Researcher: The target is an MmcQ-like protein with this sequence: MDDSAFRDYCLGLPGAFEDHPFGPGATVFKVAGSPEGRVKMFALLWDGSDPARANLKCEPILADQLRAAHPEITPGYHMSKKHWNTVACAGSLDDATVRDLIEDSYDLVVESLPKAERERLGWKGLTRG

The starting design is a 63-residue minibinder: SDFFGEDAKQFLKLLKQLQKQLRKKYKAFIKEVKENGYSEEAFKKYQRIVQQMIEDFIDLYFQ

This is the structural model for those sequences.
């Protein structure tokens, strides 16, 4: 997946928008359930990377399984207990898998929002239920 | 080795960029004060922007 396809998919998620809190070179994708609500980051894309190189949140047990299955997925640089994966969007990671990883990260972030803001977004996650 | 070295370089690059962006936001606020005078509303807007930028960096690397 190239960086423009990665960016377009992130921006298609409910309440998603881009920001550049670190200036040029990296795009951050964020979600808020309301204009006054908390803004949460669910992805970072290194601009102009080929293949797309990004950071995505992942549940720790799933992150271990994904890293075991995909050499393109590595642990993010951590100084605390949060789990960001670094993802090179190529090789064994087809576009459908990358889209699932984006949605998983988005879902984790949306689940951390207050209930009213989650409901305003209308997101139900990747799992049918 | 290369994995840890590469991620540390990216961390330092992003930290340097954050410092540059924080300086830009401060200069923009000072320019606003010089042109239009101090206002509590303008200061709170500046604080919210800076706080969000720092929280984004902390979320990525410290949370």

Where do they meet?

Modeller: The binder's two helices lie against strands and loops of the target. Binder L14, Q17, L18, Q21 and F57 gather around target F22, while binder F11 and Y61 rest on target Y77. The effects on binding are estimated from modelled structures, and neither has been tested experimentally.

Researcher: What do F3Q, A8V and Q52K do? Binder F3 has no steady partner, A8 grazes target Y77, and Q52 grazes target K30 and V39.

Modeller: This variant is predicted to bind more weakly than the start. It has no reliable pose, but a lysine near target K30 may be repelled.

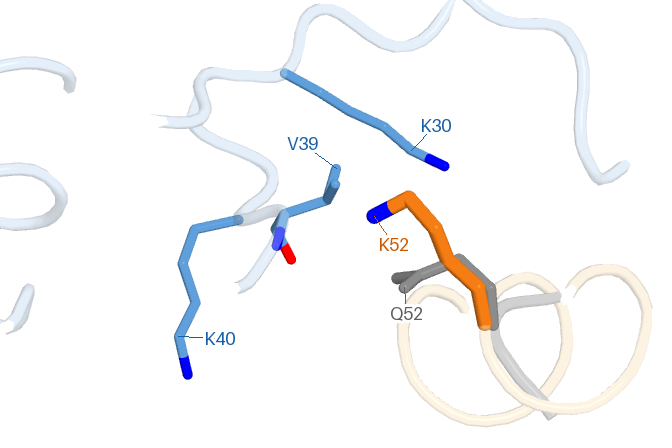
Q52K near target K30, V39 and K40, with the old side chain gray, the new one orange and target residues blue. Dashes in these pictures mark polar contacts in a single prediction; a bond that most other predictions lack is treated as absent in the text.

Researcher: What about Q21S, M53K and Q63V? Binder Q21 lies against target F22 and G23, M53 against target P21, and Q63 brushes target S80, K81 and K82.

Modeller: Weaker binding is predicted, with the new contacts uncertain. Serine may cover less of the target's F22 loop, and lysine may bring unwelcome positive charge.

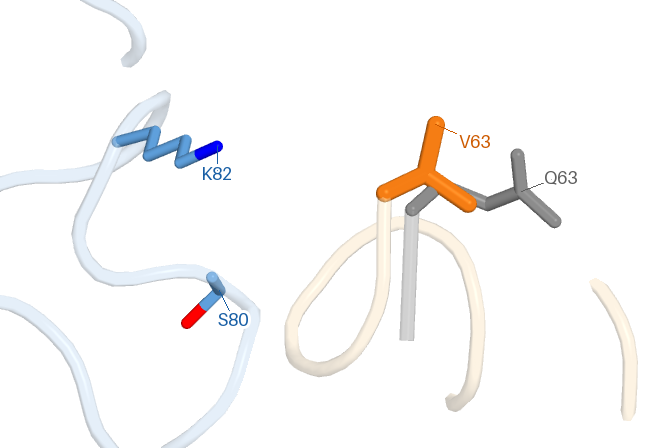
Q63V beside target S80 and K82.

Researcher: And Q52E, F57Y and Q63D? Binder F57, on helix 2, meets target F22, while both glutamines touch the target only lightly.

Modeller: Together they are predicted to bind more weakly than the start. The pose is unresolved, though burying tyrosine's hydroxyl against a phenyl ring could be costly.

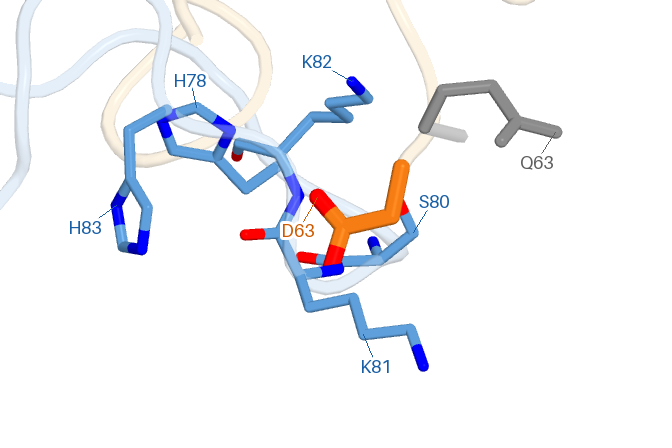
Q63D with target H78 and S80 to H83.

Researcher: How do D7E, L18M and Y61R fare? Binder D7 skims the target around Y77, L18 sits against target F22, and Y61 against target Y77.

Modeller: The variant is expected to bind more weakly. No dependable pose shows why, but arginine may be a poor substitute for an aromatic ring beside target Y77.

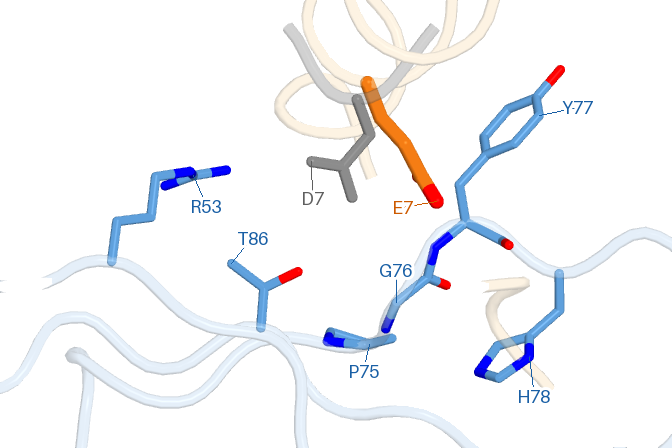
D7E among target R53, P75, G76, Y77 and T86.

Researcher: Take F3V, L60M and Y61V. Binder F3 lacks a steady contact, L60 nestles against target M41, N55 and W84, and Y61 meets target Y77.

Modeller: Predicted binding is weaker, and the placement is uncertain. Valine removes the ring at 61 and suits helices poorly, either of which could contribute.

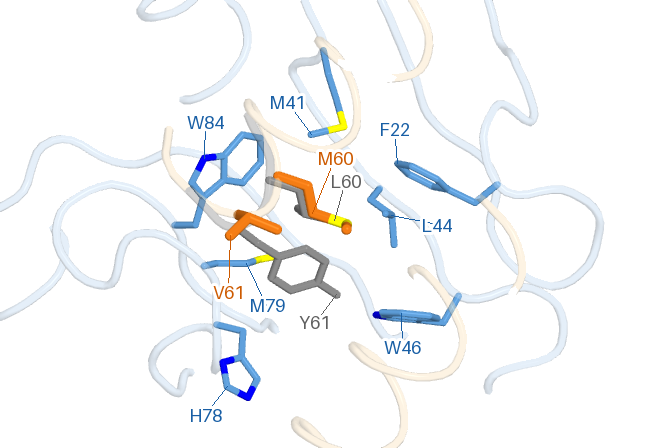
L60M and Y61V with target M41, L44, W46 and W84.

Researcher: What of L14I, L60I and Y61F? Binder L14, on helix 1, touches target F22 and W46, while L60 and Y61 have the contacts just described.

Modeller: These conservative mutations are predicted to weaken binding, and give no trustworthy pose. Isoleucine branches closer to the backbone than leucine, so it may fit these helical positions less well.

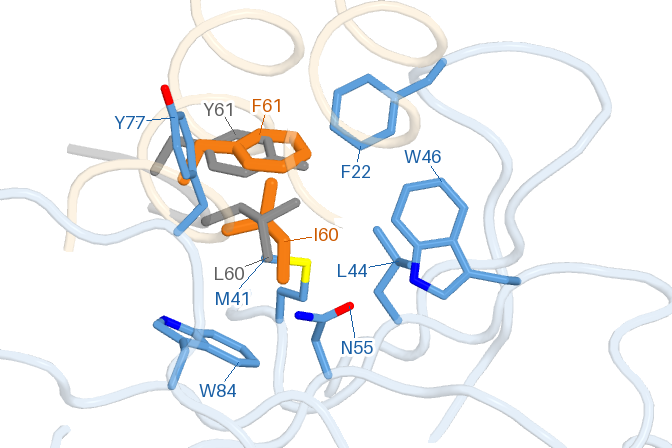
L60I and Y61F with target M41, W46, N55, Y77 and W84.

Researcher: And Q52V, F57L and Y61W? The old residues meet target K30 and V39, F22, and Y77, respectively.

Modeller: This variant is predicted to bind more weakly than the start. Its contacts are unclear, but a smaller side chain at 57 and a larger one at 61 might both disturb packing.

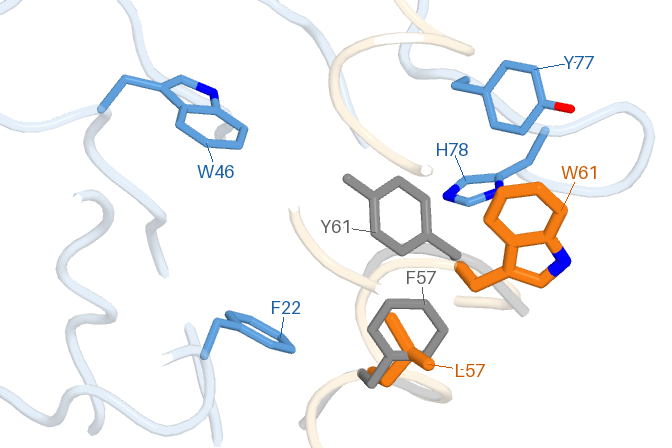
Y61W and F57L near target F22, W46, Y77 and H78.

Researcher: What happens with F3M, F11S and L14I? Binder F3 has no settled partner, F11 leans on target Y77, and L14 on target F22 and W46.

Modeller: The prediction is weaker binding, without a reliable pose. Serine would remove much of the nonpolar surface at 11, though its effect isn't isolated.

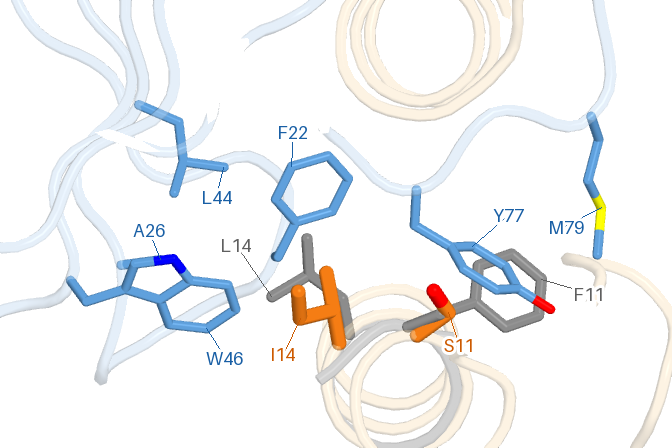
L14I and F11S with target F22, W46 and Y77.

Researcher: Consider L14I, Q17A and D56Y. Binder L14 and Q17 touch target F22. Binder D56 rests on target P21 and forms a salt bridge with target K30, close to the target's like-charged D19.

Modeller: It is predicted to bind about as tightly as the start, which remains the best design so far. The pose is uncertain, but relief from repulsion by target D19 might offset other losses.

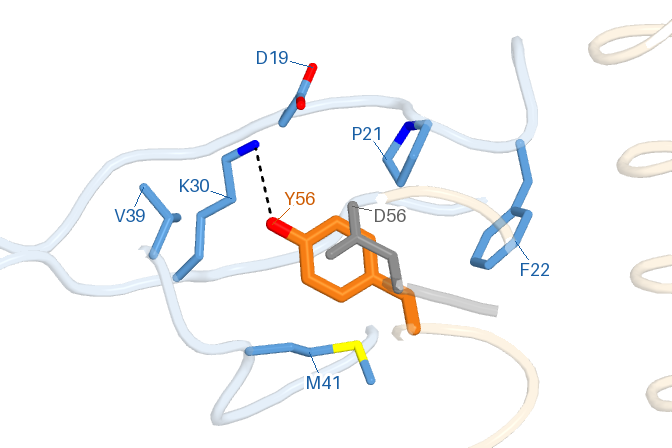
D56Y near target D19, P21, F22 and K30.

Researcher: What about D7L, D56E and Y61H? Binder D7 grazes target Y77, Y61 lies against it, and D56 pairs with target K30.

Modeller: The variant is expected to bind more weakly, with no clear placement. Glutamate keeps the negative charge at 56, and histidine may offer target Y77 too small and polar a ring.

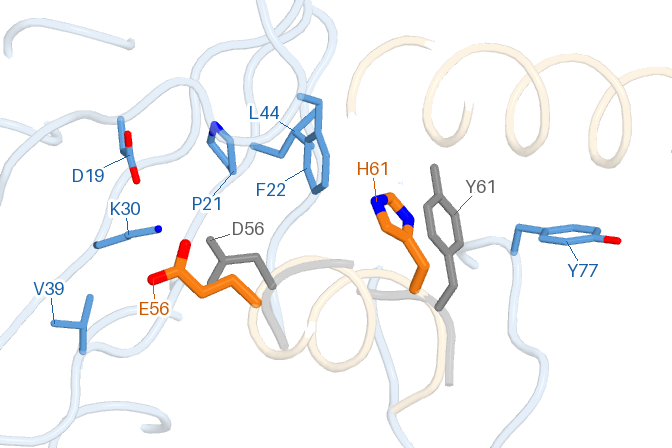
D56E and Y61H with target D19, P21, K30 and Y77.

Researcher: And Q52S, D56A and Y61F? Binder Q52 brushes target K30 and V39, D56 sits by target K30 and D19, and Y61 meets target Y77.

Modeller: This variant is predicted to bind more tightly and becomes the best design so far. The pose shifts. Binder S52 hydrogen-bonds to target K30 and touches V39, while A56 makes only light contacts. Binder F61 stays against target Y77 and gains backbone hydrogen bonds with target M79 and S80. Elsewhere, binder Q10 reaches target Y77 as F11 leaves it, and binder D59 loses a salt bridge to target K57. Smaller side chains may let helix 2 settle differently, but no single mutation can take the credit.

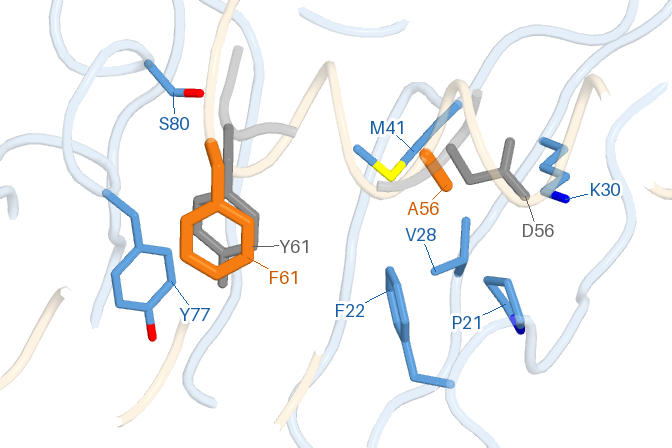
Y61F and D56A with target P21, F22, M41, Y77 and S80.

Researcher: With those carried forward, what do F57W, F61L and Q63F do? Binder F57 touches target F22, F61 touches target Y77, and both F61 and Q63 make backbone hydrogen bonds to target S80.

Modeller: Binding is predicted to be far weaker than for the best design so far. No dependable pose emerges. Tryptophan may crowd target F22, while leucine gives up the ring facing target Y77.

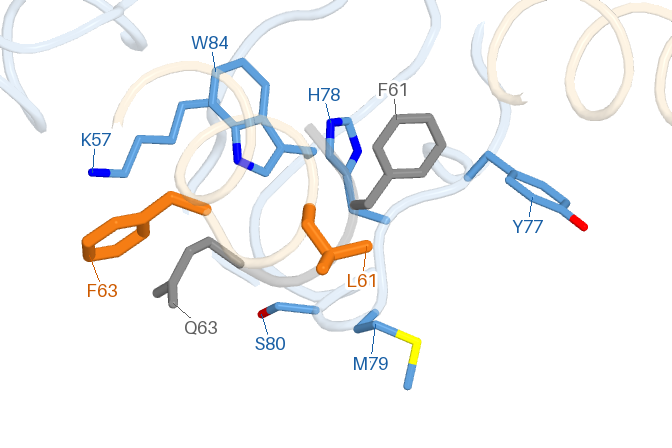
Q63F and F61L with target Y77, M79, S80 and W84.

Researcher: How about D2H, M53D and D59A? Binder D2 has no steady contact and M53 rests on target P21. Binder D59 touches target M41 and W84, with backbone hydrogen bonds to target S80 and W84.

Modeller: The variant is predicted to bind far more tightly, making it the best design so far. Binder D53 keeps the P21 contact and forms a salt bridge with target K30, despite target D19 nearby. Binder A59 sits against target W84, and H2 grazes target H78. Binder K25 now pairs with target D19, though near target K30, and binder Q10 hydrogen-bonds to target Y77. Binder R48 loses contacts along target P35 to G37. The new charge pairing plausibly helps, but the mutations aren't separated.

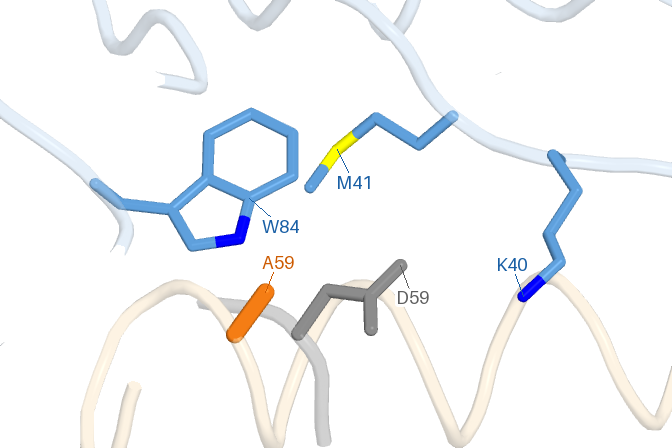
D59A beside target K40, M41 and W84.

Researcher: From that design, what follows E41L, E55K and L60Q? Binder E41 touches the like-charged target E36, and E55 forms a salt bridge with target R38. Binder L60 now lies against target W46 and Y77, with a backbone hydrogen bond to target K81.

Modeller: Much weaker binding is predicted, and the pose is unresolved. Lysine would probably repel target R38, and glutamine puts a polar group against aromatic rings.

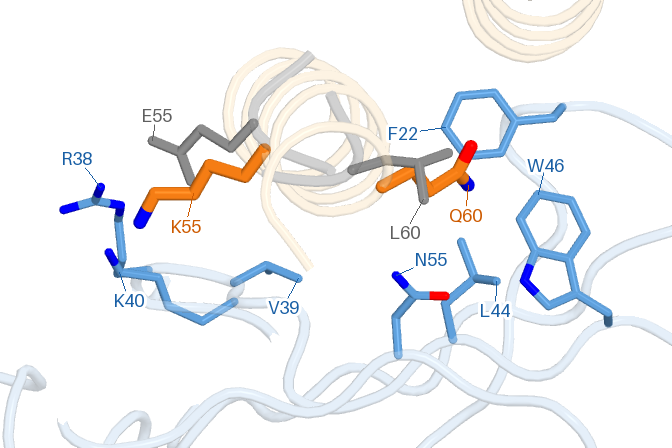
L60Q and E55K with target R38, L44, W46 and N55.

Researcher: And F3M, Q21R and E55L? Binder F3 now touches target H78, Q21 covers target P21 to G23, and E55 pairs with target R38.

Modeller: This variant is predicted to bind far more weakly. Binder M3 still touches target H78. Binder R21 gains a salt bridge to target D19 and a hydrogen bond to the target's H20 backbone, but approaches target K30. Binder L55 cannot keep the salt bridge to target R38, K25 loses its pairing with target D19, and Q10 its hydrogen bond to target Y77. Arginine may merely take over K25's partner, leaving the other losses unpaid.

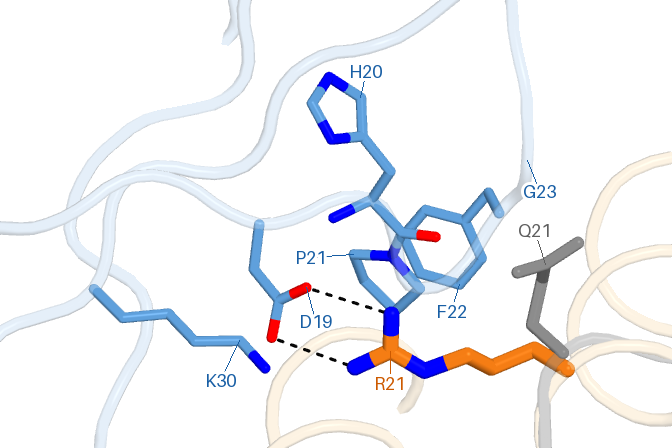
Q21R beside target D19 to G23 and K30.

Researcher: What do E41D, E55P and F62L do? Binder E41 adjoins target E36, E55 pairs with target R38, and F62 brushes target K81.

Modeller: The result is expected to bind far more weakly than the best design so far. There is no reliable pose, but proline removes the charge facing target R38 and probably distorts helix 2.

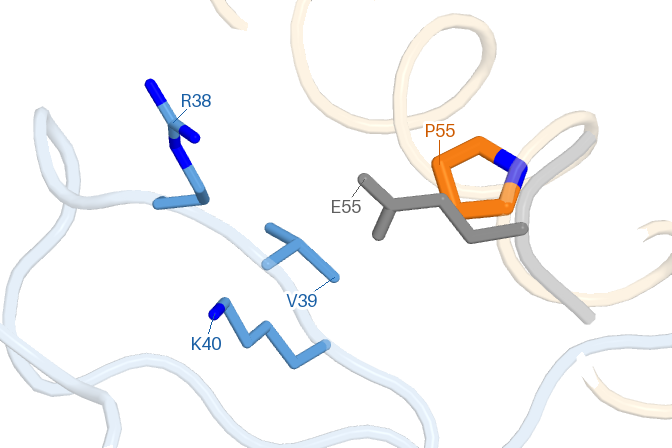
E55P near target R38, V39 and K40.

Researcher: Which design comes out best overall?

Modeller: The one carrying D2H, Q52S, M53D, D56A, D59A and Y61F. It is predicted to bind far more tightly than the start, with a confidently modelled interface: SHFFGEDAKQFLKLLKQLQKQLRKKYKAFIKEVKENGYSEEAFKKYQRIVQSDIEAFIALFFQ

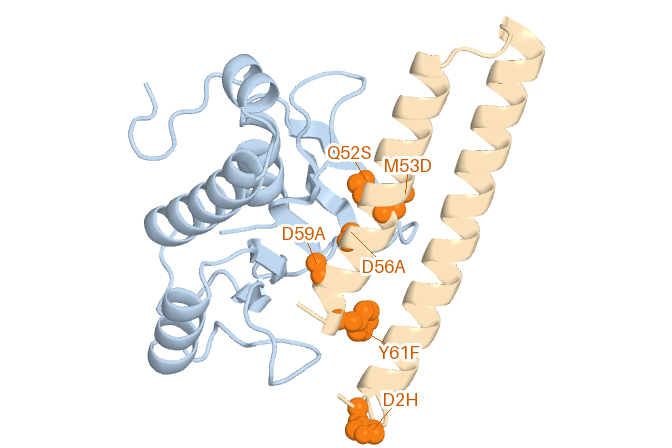
The whole final complex, with the target pale blue, the binder pale orange and side chains that differ from the start as orange spheres.

Researcher: What does this target want from a binder?

Modeller: The predictions favor nonpolar cover for its aromatic residues: binder L14, L18 and F57 around target F22, flanked by binder Q17 and Q21, then binder L60 against target W46 and Y77, and binder F61 and a hydrogen-bonding Q10 at Y77. They favor small side chains at binder 52, 56 and 59, with serine reaching target K30. They also favor complementary charges, with binder D53 facing target K30, binder K25 facing target D19, and binder E55 facing target R38.

They disfavor variants that put lysine at binder 52 or 53, remove the acid at 55, replace F57 or L60, or move 61 away from phenylalanine or tyrosine. Because the mutations come in groups, each preference is an inference.